Side-chain changes in a minibinder against an Actinomycetota cupin domain protein

The binder covers a surface of strands and loops on its target, a cupin domain-containing protein from Actinomycetota. The strands offer isoleucine, leucine and methionine side chains, while the loops are rich in arginine, aspartate, glutamine and histidine. The binder is a 94-residue minibinder that meets this surface mainly through its own strands and its second helix.

Target sequence: MEHWDLQTVELDDRRPRILHSARGEARSILIGLAAGEAMQDHQVHERAYVVVIAGEVDLAGTTGGPGLAAVFEPNERHAVKAVTDARLLLVLAPWPGDGHPGTRDA

Starting binder sequence: MSLKEYLAKQVIKELFKLLDAKKVISYDVYQDGDEYRVDVWMKVKSGYEDAEELEYKIEEVMNNLGLSLLSVYFPFISNKGTYKIWISVEFKIK

Folding the sequences together gives this model.
Amino acid sequence: MEHWDLQTVELDDRRPRILHSARGEARSILIGLAAGEAMQDHQVHERAYVVVIAGEVDLAGTTGGPGLAAVFEPNERHAVKAVTDARLLLVLAPWPGDGHPGTRDA
Amino acid sequence: MSLKEYLAKQVIKELFKLLDAKKVISYDVYQDGDEYRVDVWMKVKSGYEDAEELEYKIEEVMNNLGLSLLSVYFPFISNKGTYKIWISVEFKIK
């Protein structure tokens, strides 16, 4: 069993941290944002699950704290803005999704 | 230096140029068999409005290095006109 305390595990310079990744399954990423920081509106090839772990965020227009969760469709644009210092769990599934170069022509 | 470290340096150098970056904050490189993953954290001068175009440019950079890009993920993080990008690429040697 691999495990983490997502509220306390170290994030050097608030750099995203891949927690686990397996082909054909999912990629999980812990993201830290300082108050006022935003992940720019963008899209991914995968279905994206987002869970607020710590702090308060504006998640695609919905403000909430720990326990707020959302799902974004593949290629759906989304943005996140931290109201306070915050942590988010991001899960991209399946990993890698169909739009990537390695899967695009399969 | 090892092949995986050499490849990481080449990839990061080209991504730095592509993004007109200001600074490489940190990076990691991983290898599993014939597959490599490079993660790089950089300060950059601006965000990017067209993610599809940037992905294509990253693939072009990788192809020019003789590498086949398998997957890519590149979130931008901004704070009042300052920008950071985390780029994670998986690839094979052609």

Every structure and every effect on binding described here comes from computation rather than experiment. Each step alters the best design so far and is compared with it, and all changes are to the binder.

1. p.Tyr83Phe, set against the target: no predicted change from the starting design. Binder Tyr83, on strand 5, only grazes target Gln40, and phenylalanine makes no lasting contact. The hydroxyl seems to add little to the interface, and the starting design stays in place.

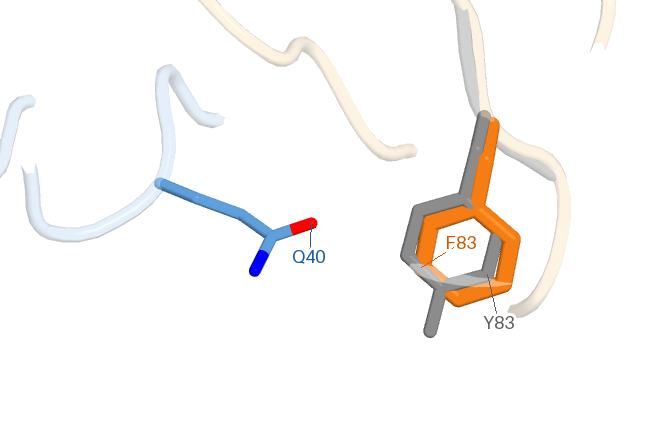
The p.Tyr83Phe change beside target Gln40, with the old side chain in gray, the new one in orange and the target in blue. Each close-up shows one of several predicted models, with close polar atoms joined by dashes; the discussion ignores those that don't recur across predictions.

2. The p.Trp86Phe variant is predicted to be a stronger binder than the best design so far. On strand 5, the tryptophan rests against target Pro16 and Ile18; phenylalanine keeps both and also reaches target Arg15. The smaller ring may sit more comfortably on this patch. Nearby, binder Trp41 gains contact with target Arg14, and binder Lys84 moves its salt bridge from target Glu37 to Asp13. The change is carried forward.

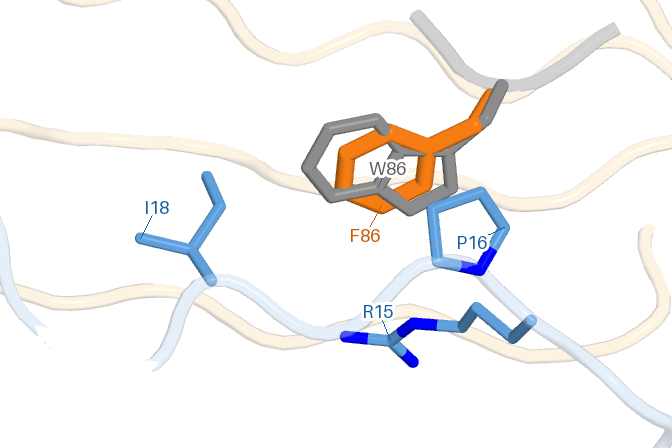
The p.Trp86Phe change with target Arg15, Pro16 and Ile18.

3. In the presence of p.Phe86Ala, predicted binding appears diminished. Alanine still touches target Pro16 but loses Arg15 and Ile18, so a methyl group probably covers too little of the patch. A new hydrogen bond from binder Ser88 to target Arg27 does not make up the difference, and Phe86 stays.

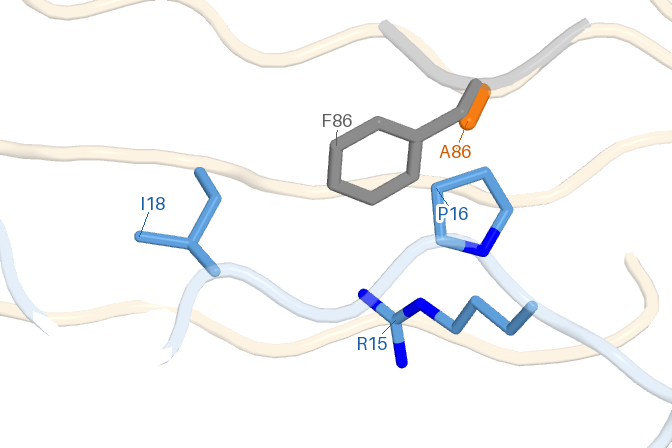
The p.Phe86Ala change with target Arg15, Pro16 and Ile18.

4. p.Gly47Ile + p.Ala51Asp: a predicted improvement on the best design so far. Neither original residue holds a steady contact with the target. Ile47, in a binder loop, now lies against target Gln40, while Asp51, on binder helix 2, hydrogen-bonds to the backbone of target Gln43 and forms a salt bridge with target Arg77. Added packing, charge pairing or both could explain the gain, and the step does not separate them. Both changes are carried forward.

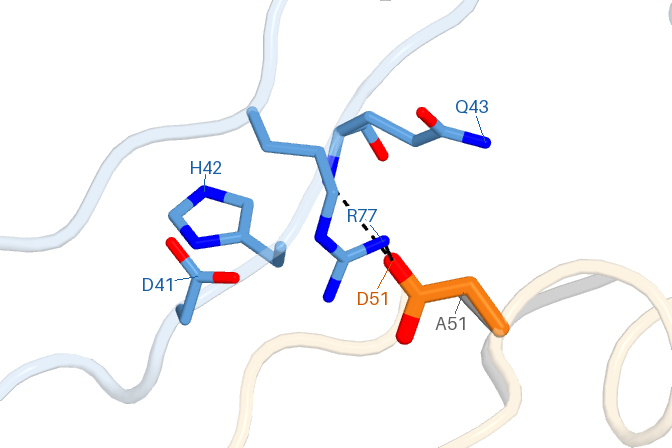
The p.Ala51Asp change with target Asp41, His42, Gln43 and Arg77.

5. The p.Trp41Lys + p.Tyr73His variant is modelled as a far weaker binder than the best design so far. Binder Trp41, on strand 2, hydrogen-bonds to the side chain and backbone of target Asp13 and lies across Arg14, Arg15 and Pro16. Lysine keeps only the backbone bond and the Arg15 contact. On strand 3, binder Tyr73 touches target Ile29, Val44 and Leu92, whereas histidine meets Trp95 instead. Lost packing at either site could be responsible, and neither change is kept.

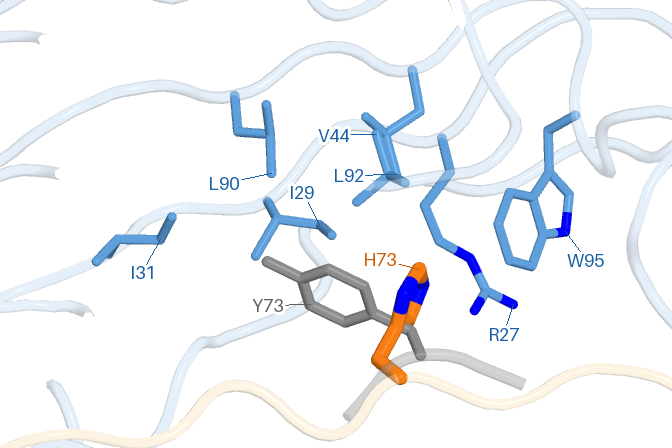
The p.Tyr73His change among target residues including Ile29, Val44, Leu92 and Trp95.

6. With p.Trp41His + p.Leu70Asn, computed binding appears diminished. Histidine touches target Arg15 and bonds to the backbone of Pro16, but gives up Asp13 and Arg14. Binder position 70, on strand 3, keeps its main-chain hydrogen bond to target Gly102. The contacts point toward the smaller ring at position 41, although a cost from asparagine cannot be excluded. The pair is dropped.

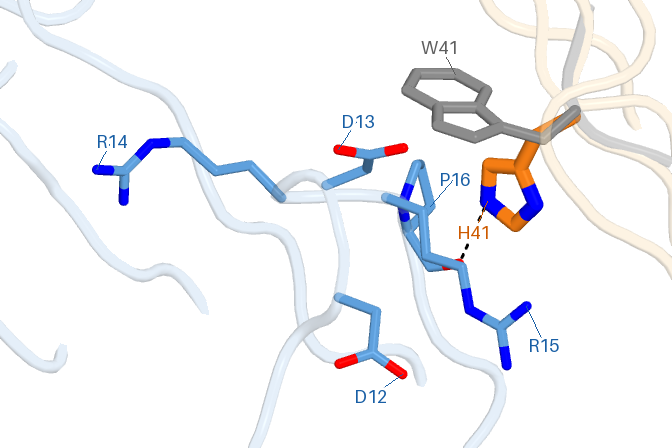
The p.Trp41His change beside the target stretch from Asp12 to Pro16.

7. p.Phe76Ile + p.Asn79Gly: essentially no predicted change from the best design so far. Both positions lie on binder strand 4. Isoleucine preserves the main-chain hydrogen bond and the packing with target Gln40, which suggests that neither requires a ring. Glycine only brushes target Gly36 and Glu37, where asparagine leans on Glu37. Neither change is adopted.

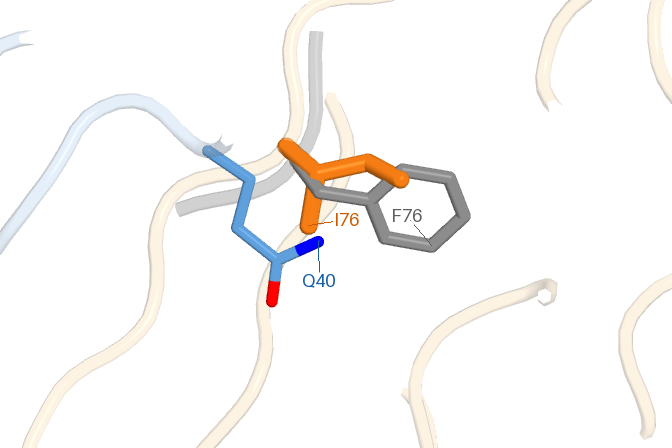
The p.Phe76Ile change with target Gln40.

8. The p.Glu49Val variant is about level with the best design so far in predicted binding. This binder loop glutamate is only marginally in reach of target Arg77, and valine has no settled partner. The opposite charges are probably too loosely paired to matter, and Glu49 stays.

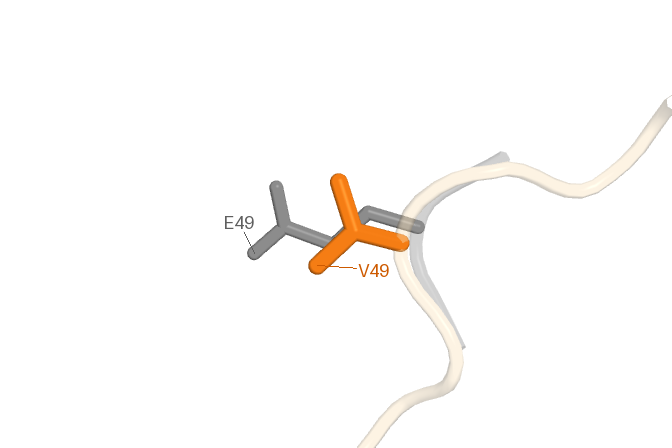
The p.Glu49Val change, with no target residue near enough to be drawn.

9. In the presence of p.Glu35Leu, modelled binding appears unaffected. On binder strand 2, a salt bridge to target Arg23 gives way to packing against the same arginine, which binder Leu70 now touches too. Nonpolar contact may offset the lost charge pair, or the bridge may be worth little. The change is not kept.

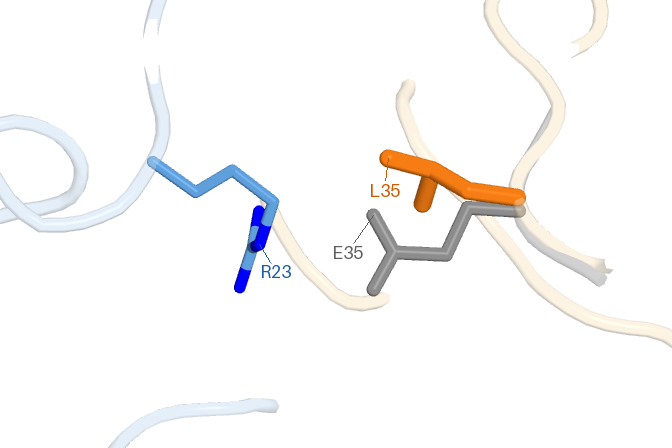
The p.Glu35Leu change with target Arg23.

10. p.Glu52Asn: no appreciable computed change from the best design so far. On binder helix 2, glutamate only skims target Gln43, whereas asparagine hydrogen-bonds to it. Elsewhere, the losses include the salt bridge from binder Lys84 to target Asp13. A new bond between polar groups often gains little because it replaces bonds to water, which may apply here. Glu52 remains in the binder.

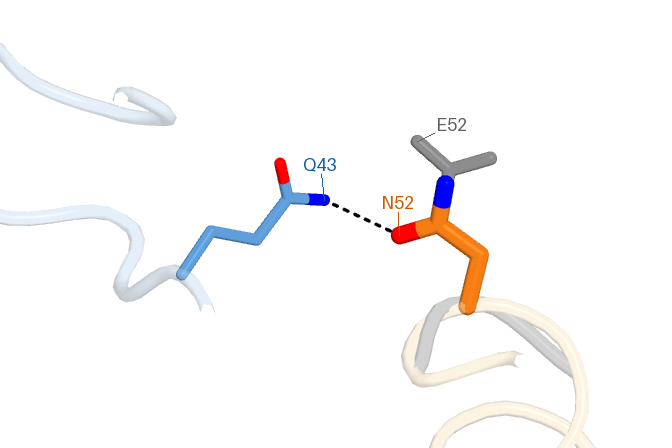
The p.Glu52Asn change with target Gln43.

11. The p.Ile47Pro + p.Asn79Lys variant is expected to bind much like the best design so far. Proline gives up the binder loop's contact with target Gln40. Lysine keeps the contact with target Glu37, adds Gly36 and hydrogen-bonds to the backbone of Ala35. The loss and the gain could cancel, or both could be small. Neither change is carried forward.

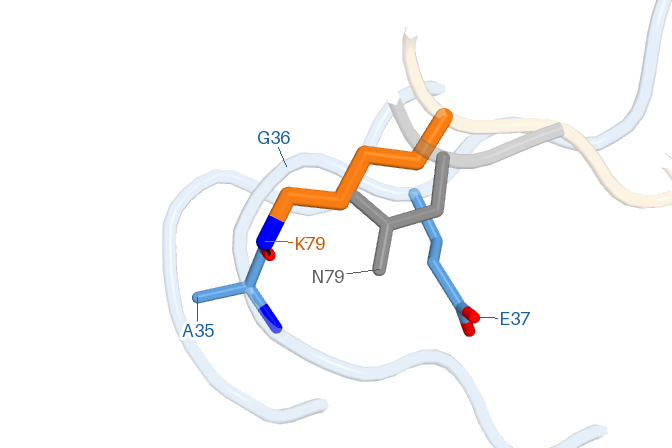
The p.Asn79Lys change with target Ala35, Gly36 and Glu37.

12. With p.Ser26Trp + p.Phe86Leu, predicted binding appears greatly diminished. Binder Ser26, on strand 1, hydrogen-bonds to target Asp12 and Arg15, and tryptophan trades those bonds for contact with Arg14. Leucine holds target Pro16 and Ile18 but loses Arg15, and binder Trp41 loses its bond to the backbone of target Asp13. Both changes plausibly loosen the hold on the same target loop, in unknown shares, and both are discarded.

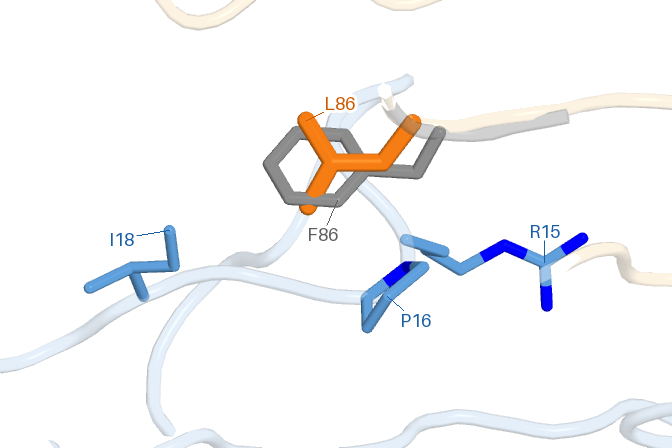
The p.Phe86Leu change with target Arg15, Pro16 and Ile18.

13. p.Ser26Asn + p.Trp41Leu: a predicted regression from the best design so far. Asparagine is well connected, bonding to target Asp13, Arg15 and the backbone of Asp12. Leucine, however, retains only the tryptophan's contact with target Arg15, and its side chain cannot donate a hydrogen bond. Losing the indole ring is the likelier cause, though it is not isolated here. The pair is set aside.

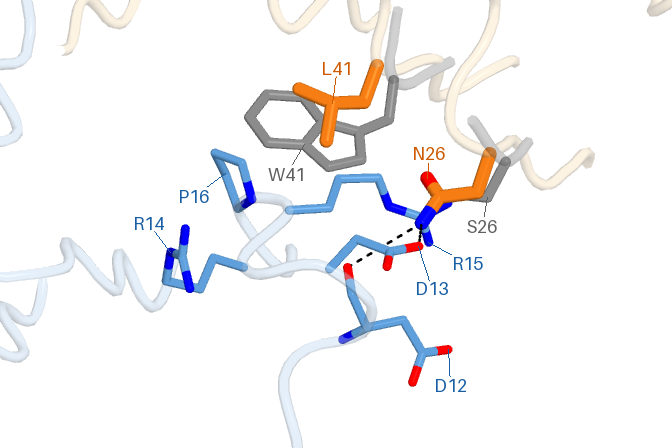
The p.Ser26Asn + p.Trp41Leu changes beside target Asp12 through Pro16.

14. The p.Asp51Leu + p.Ile77His variant is computed to bind about as well as the best design so far. Leucine exchanges the polar links to target Gln43 and Arg77 for contact with His42. On binder strand 4, histidine keeps target Met39 and picks up Pro16 in place of Leu33 and Glu37. The salt bridge from step 4 thus looks replaceable, at least in this combination. Neither change is kept.

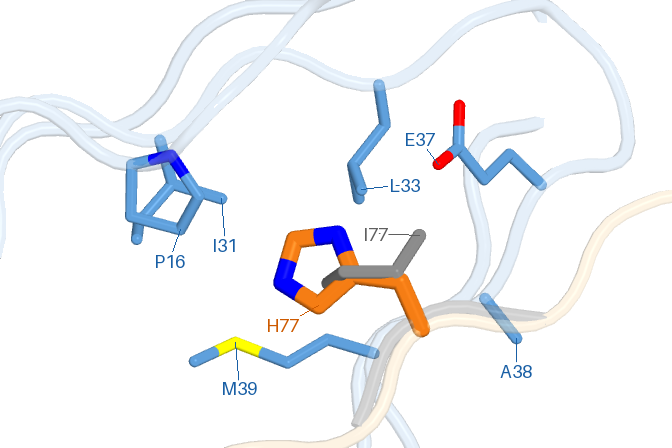
The p.Ile77His change among target residues including Pro16, Leu33, Glu37 and Met39.

15. In the presence of p.Trp41Tyr + p.Glu90Tyr, modelled binding appears sharply diminished. Tyrosine at binder position 41 covers target Arg15 and Pro16 but loses Arg14 and the bonds to Asp13. Binder Glu90, on strand 5, forms salt bridges with target Arg23 and Arg27 and a hydrogen bond with Trp95, while its replacement hardly reaches Arg23. Removing the acid from these arginines may compound the loss of the tryptophan. Both changes are rejected.

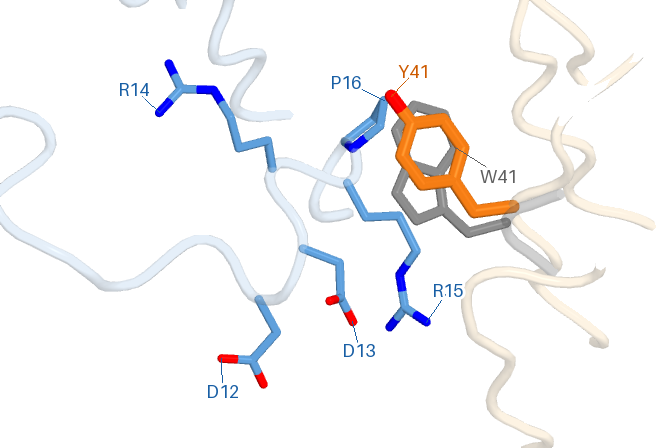
The p.Trp41Tyr change beside target Asp12 through Pro16.

16. p.Ser26Gln + p.Trp41Lys: a large predicted regression from the best design so far. Glutamine touches target Asp13 without the serine's bonds to Asp12 and Arg15. Lysine bonds to the target backbone at Asp13 and Arg15 but supplies none of the tryptophan's packing. Target Arg15 also loses its salt bridge with binder Asp28 and its contact with binder Phe86. A flexible, positive side chain probably suits this arginine-bearing loop poorly, though glutamine may share the cost. The pair is dropped.

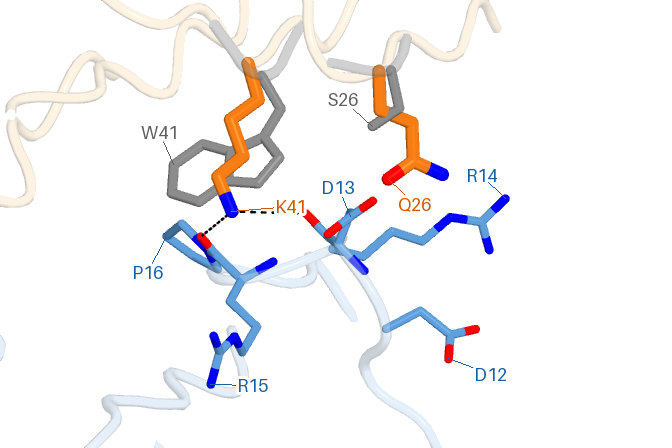
The p.Ser26Gln + p.Trp41Lys changes beside target Asp12 through Pro16.

17. The p.Tyr27Trp variant is much the same as the best design so far in predicted binding. Either ring at this position on binder strand 1 makes only glancing contact with target Arg15, so the extra bulk apparently finds nothing more to cover. The tyrosine stays.

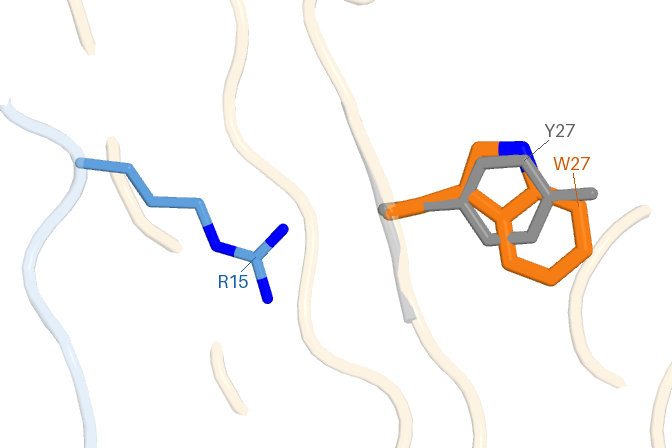
The p.Tyr27Trp change with target Arg15.

18. With p.Val11Thr + p.Trp41Leu, computed binding appears diminished. Binder position 11, on helix 1, has no stable target contact in either form. Leucine again keeps only target Arg15, losing Asp13, Arg14 and Pro16. This comes closest to a test of binder Trp41 alone and agrees with step 13, although threonine could act indirectly through the fold. Neither change is kept.

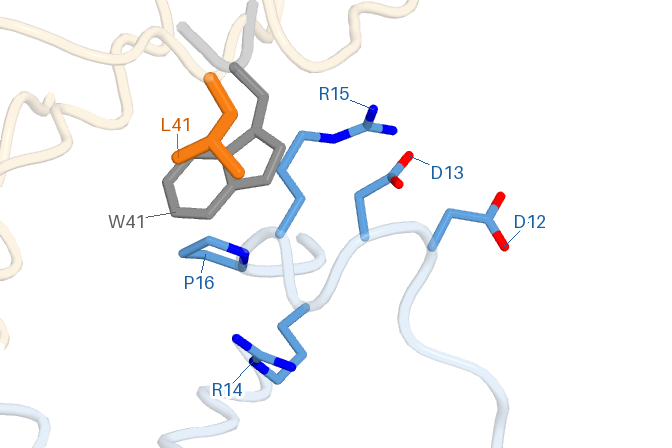
The p.Trp41Leu change beside target Asp12 through Pro16.

19. p.Asn79Lys: no real predicted change from the best design so far. As in step 11, lysine adds target Gly36 and a bond to the backbone of Ala35 to the existing Glu37 contact, while binder Pro75 loses touch with target Met39. Since lysine alone is neutral, it probably hides no large penalty from p.Ile47Pro in that earlier pair. The asparagine stays.

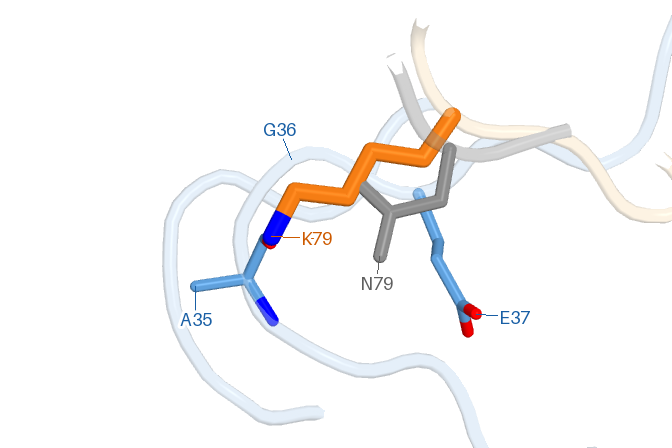
The p.Asn79Lys change beside target Ala35, Gly36 and Glu37.

The best design overall is the one from step 4, carrying p.Gly47Ile + p.Ala51Asp + p.Trp86Phe. It is predicted to bind far better than the starting design, and its interface is modelled with confidence.

Final binder sequence: MSLKEYLAKQVIKELFKLLDAKKVISYDVYQDGDEYRVDVWMKVKSIYEDDEELEYKIEEVMNNLGLSLLSVYFPFISNKGTYKIFISVEFKIK

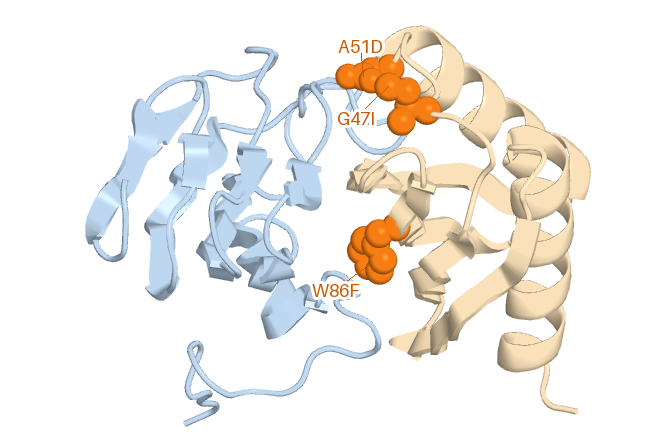
The whole final complex, with the target in pale blue, the binder in pale orange and the side chains of p.Gly47Ile + p.Ala51Asp + p.Trp86Phe as orange spheres.

The predictions chiefly favor close aromatic cover of the target from Asp12 to Ile18. At binder position 86 they prefer phenylalanine to both tryptophan and alanine, each compared directly. At binder position 41 they favor tryptophan, which combines a broad flat face with hydrogen bonding to target Asp13. Every variant with lysine, histidine, leucine or tyrosine there fares worse, though always alongside another change. Serine is the safest choice at binder position 26, with the caveat that larger residues appear only together with changes at 41 or 86. Its bond to target Asp12 disappears in many neutral variants and seems dispensable.

Elsewhere, the favored design has Tyr73 against the target's nonpolar Ile29, Val44 and Leu92, and an acid at position 90 facing target Arg23 and Arg27. Support for both comes only from variants that also lose binder Trp41. Binder Ile47 and Asp51 are favored as a pair near target Gln40, Gln43 and Arg77, yet neither is shown to be essential. Binder strands 3 and 4 supply main-chain hydrogen bonds, and the changes tried at binder positions 27, 35, 49, 52, 76, 77, 79 and 83 leave predicted binding about level. On these predictions, the things to avoid are replacing binder Trp41 and removing the ring at position 86, followed with less certainty by adding bulk at 26 or giving up Tyr73 or Glu90.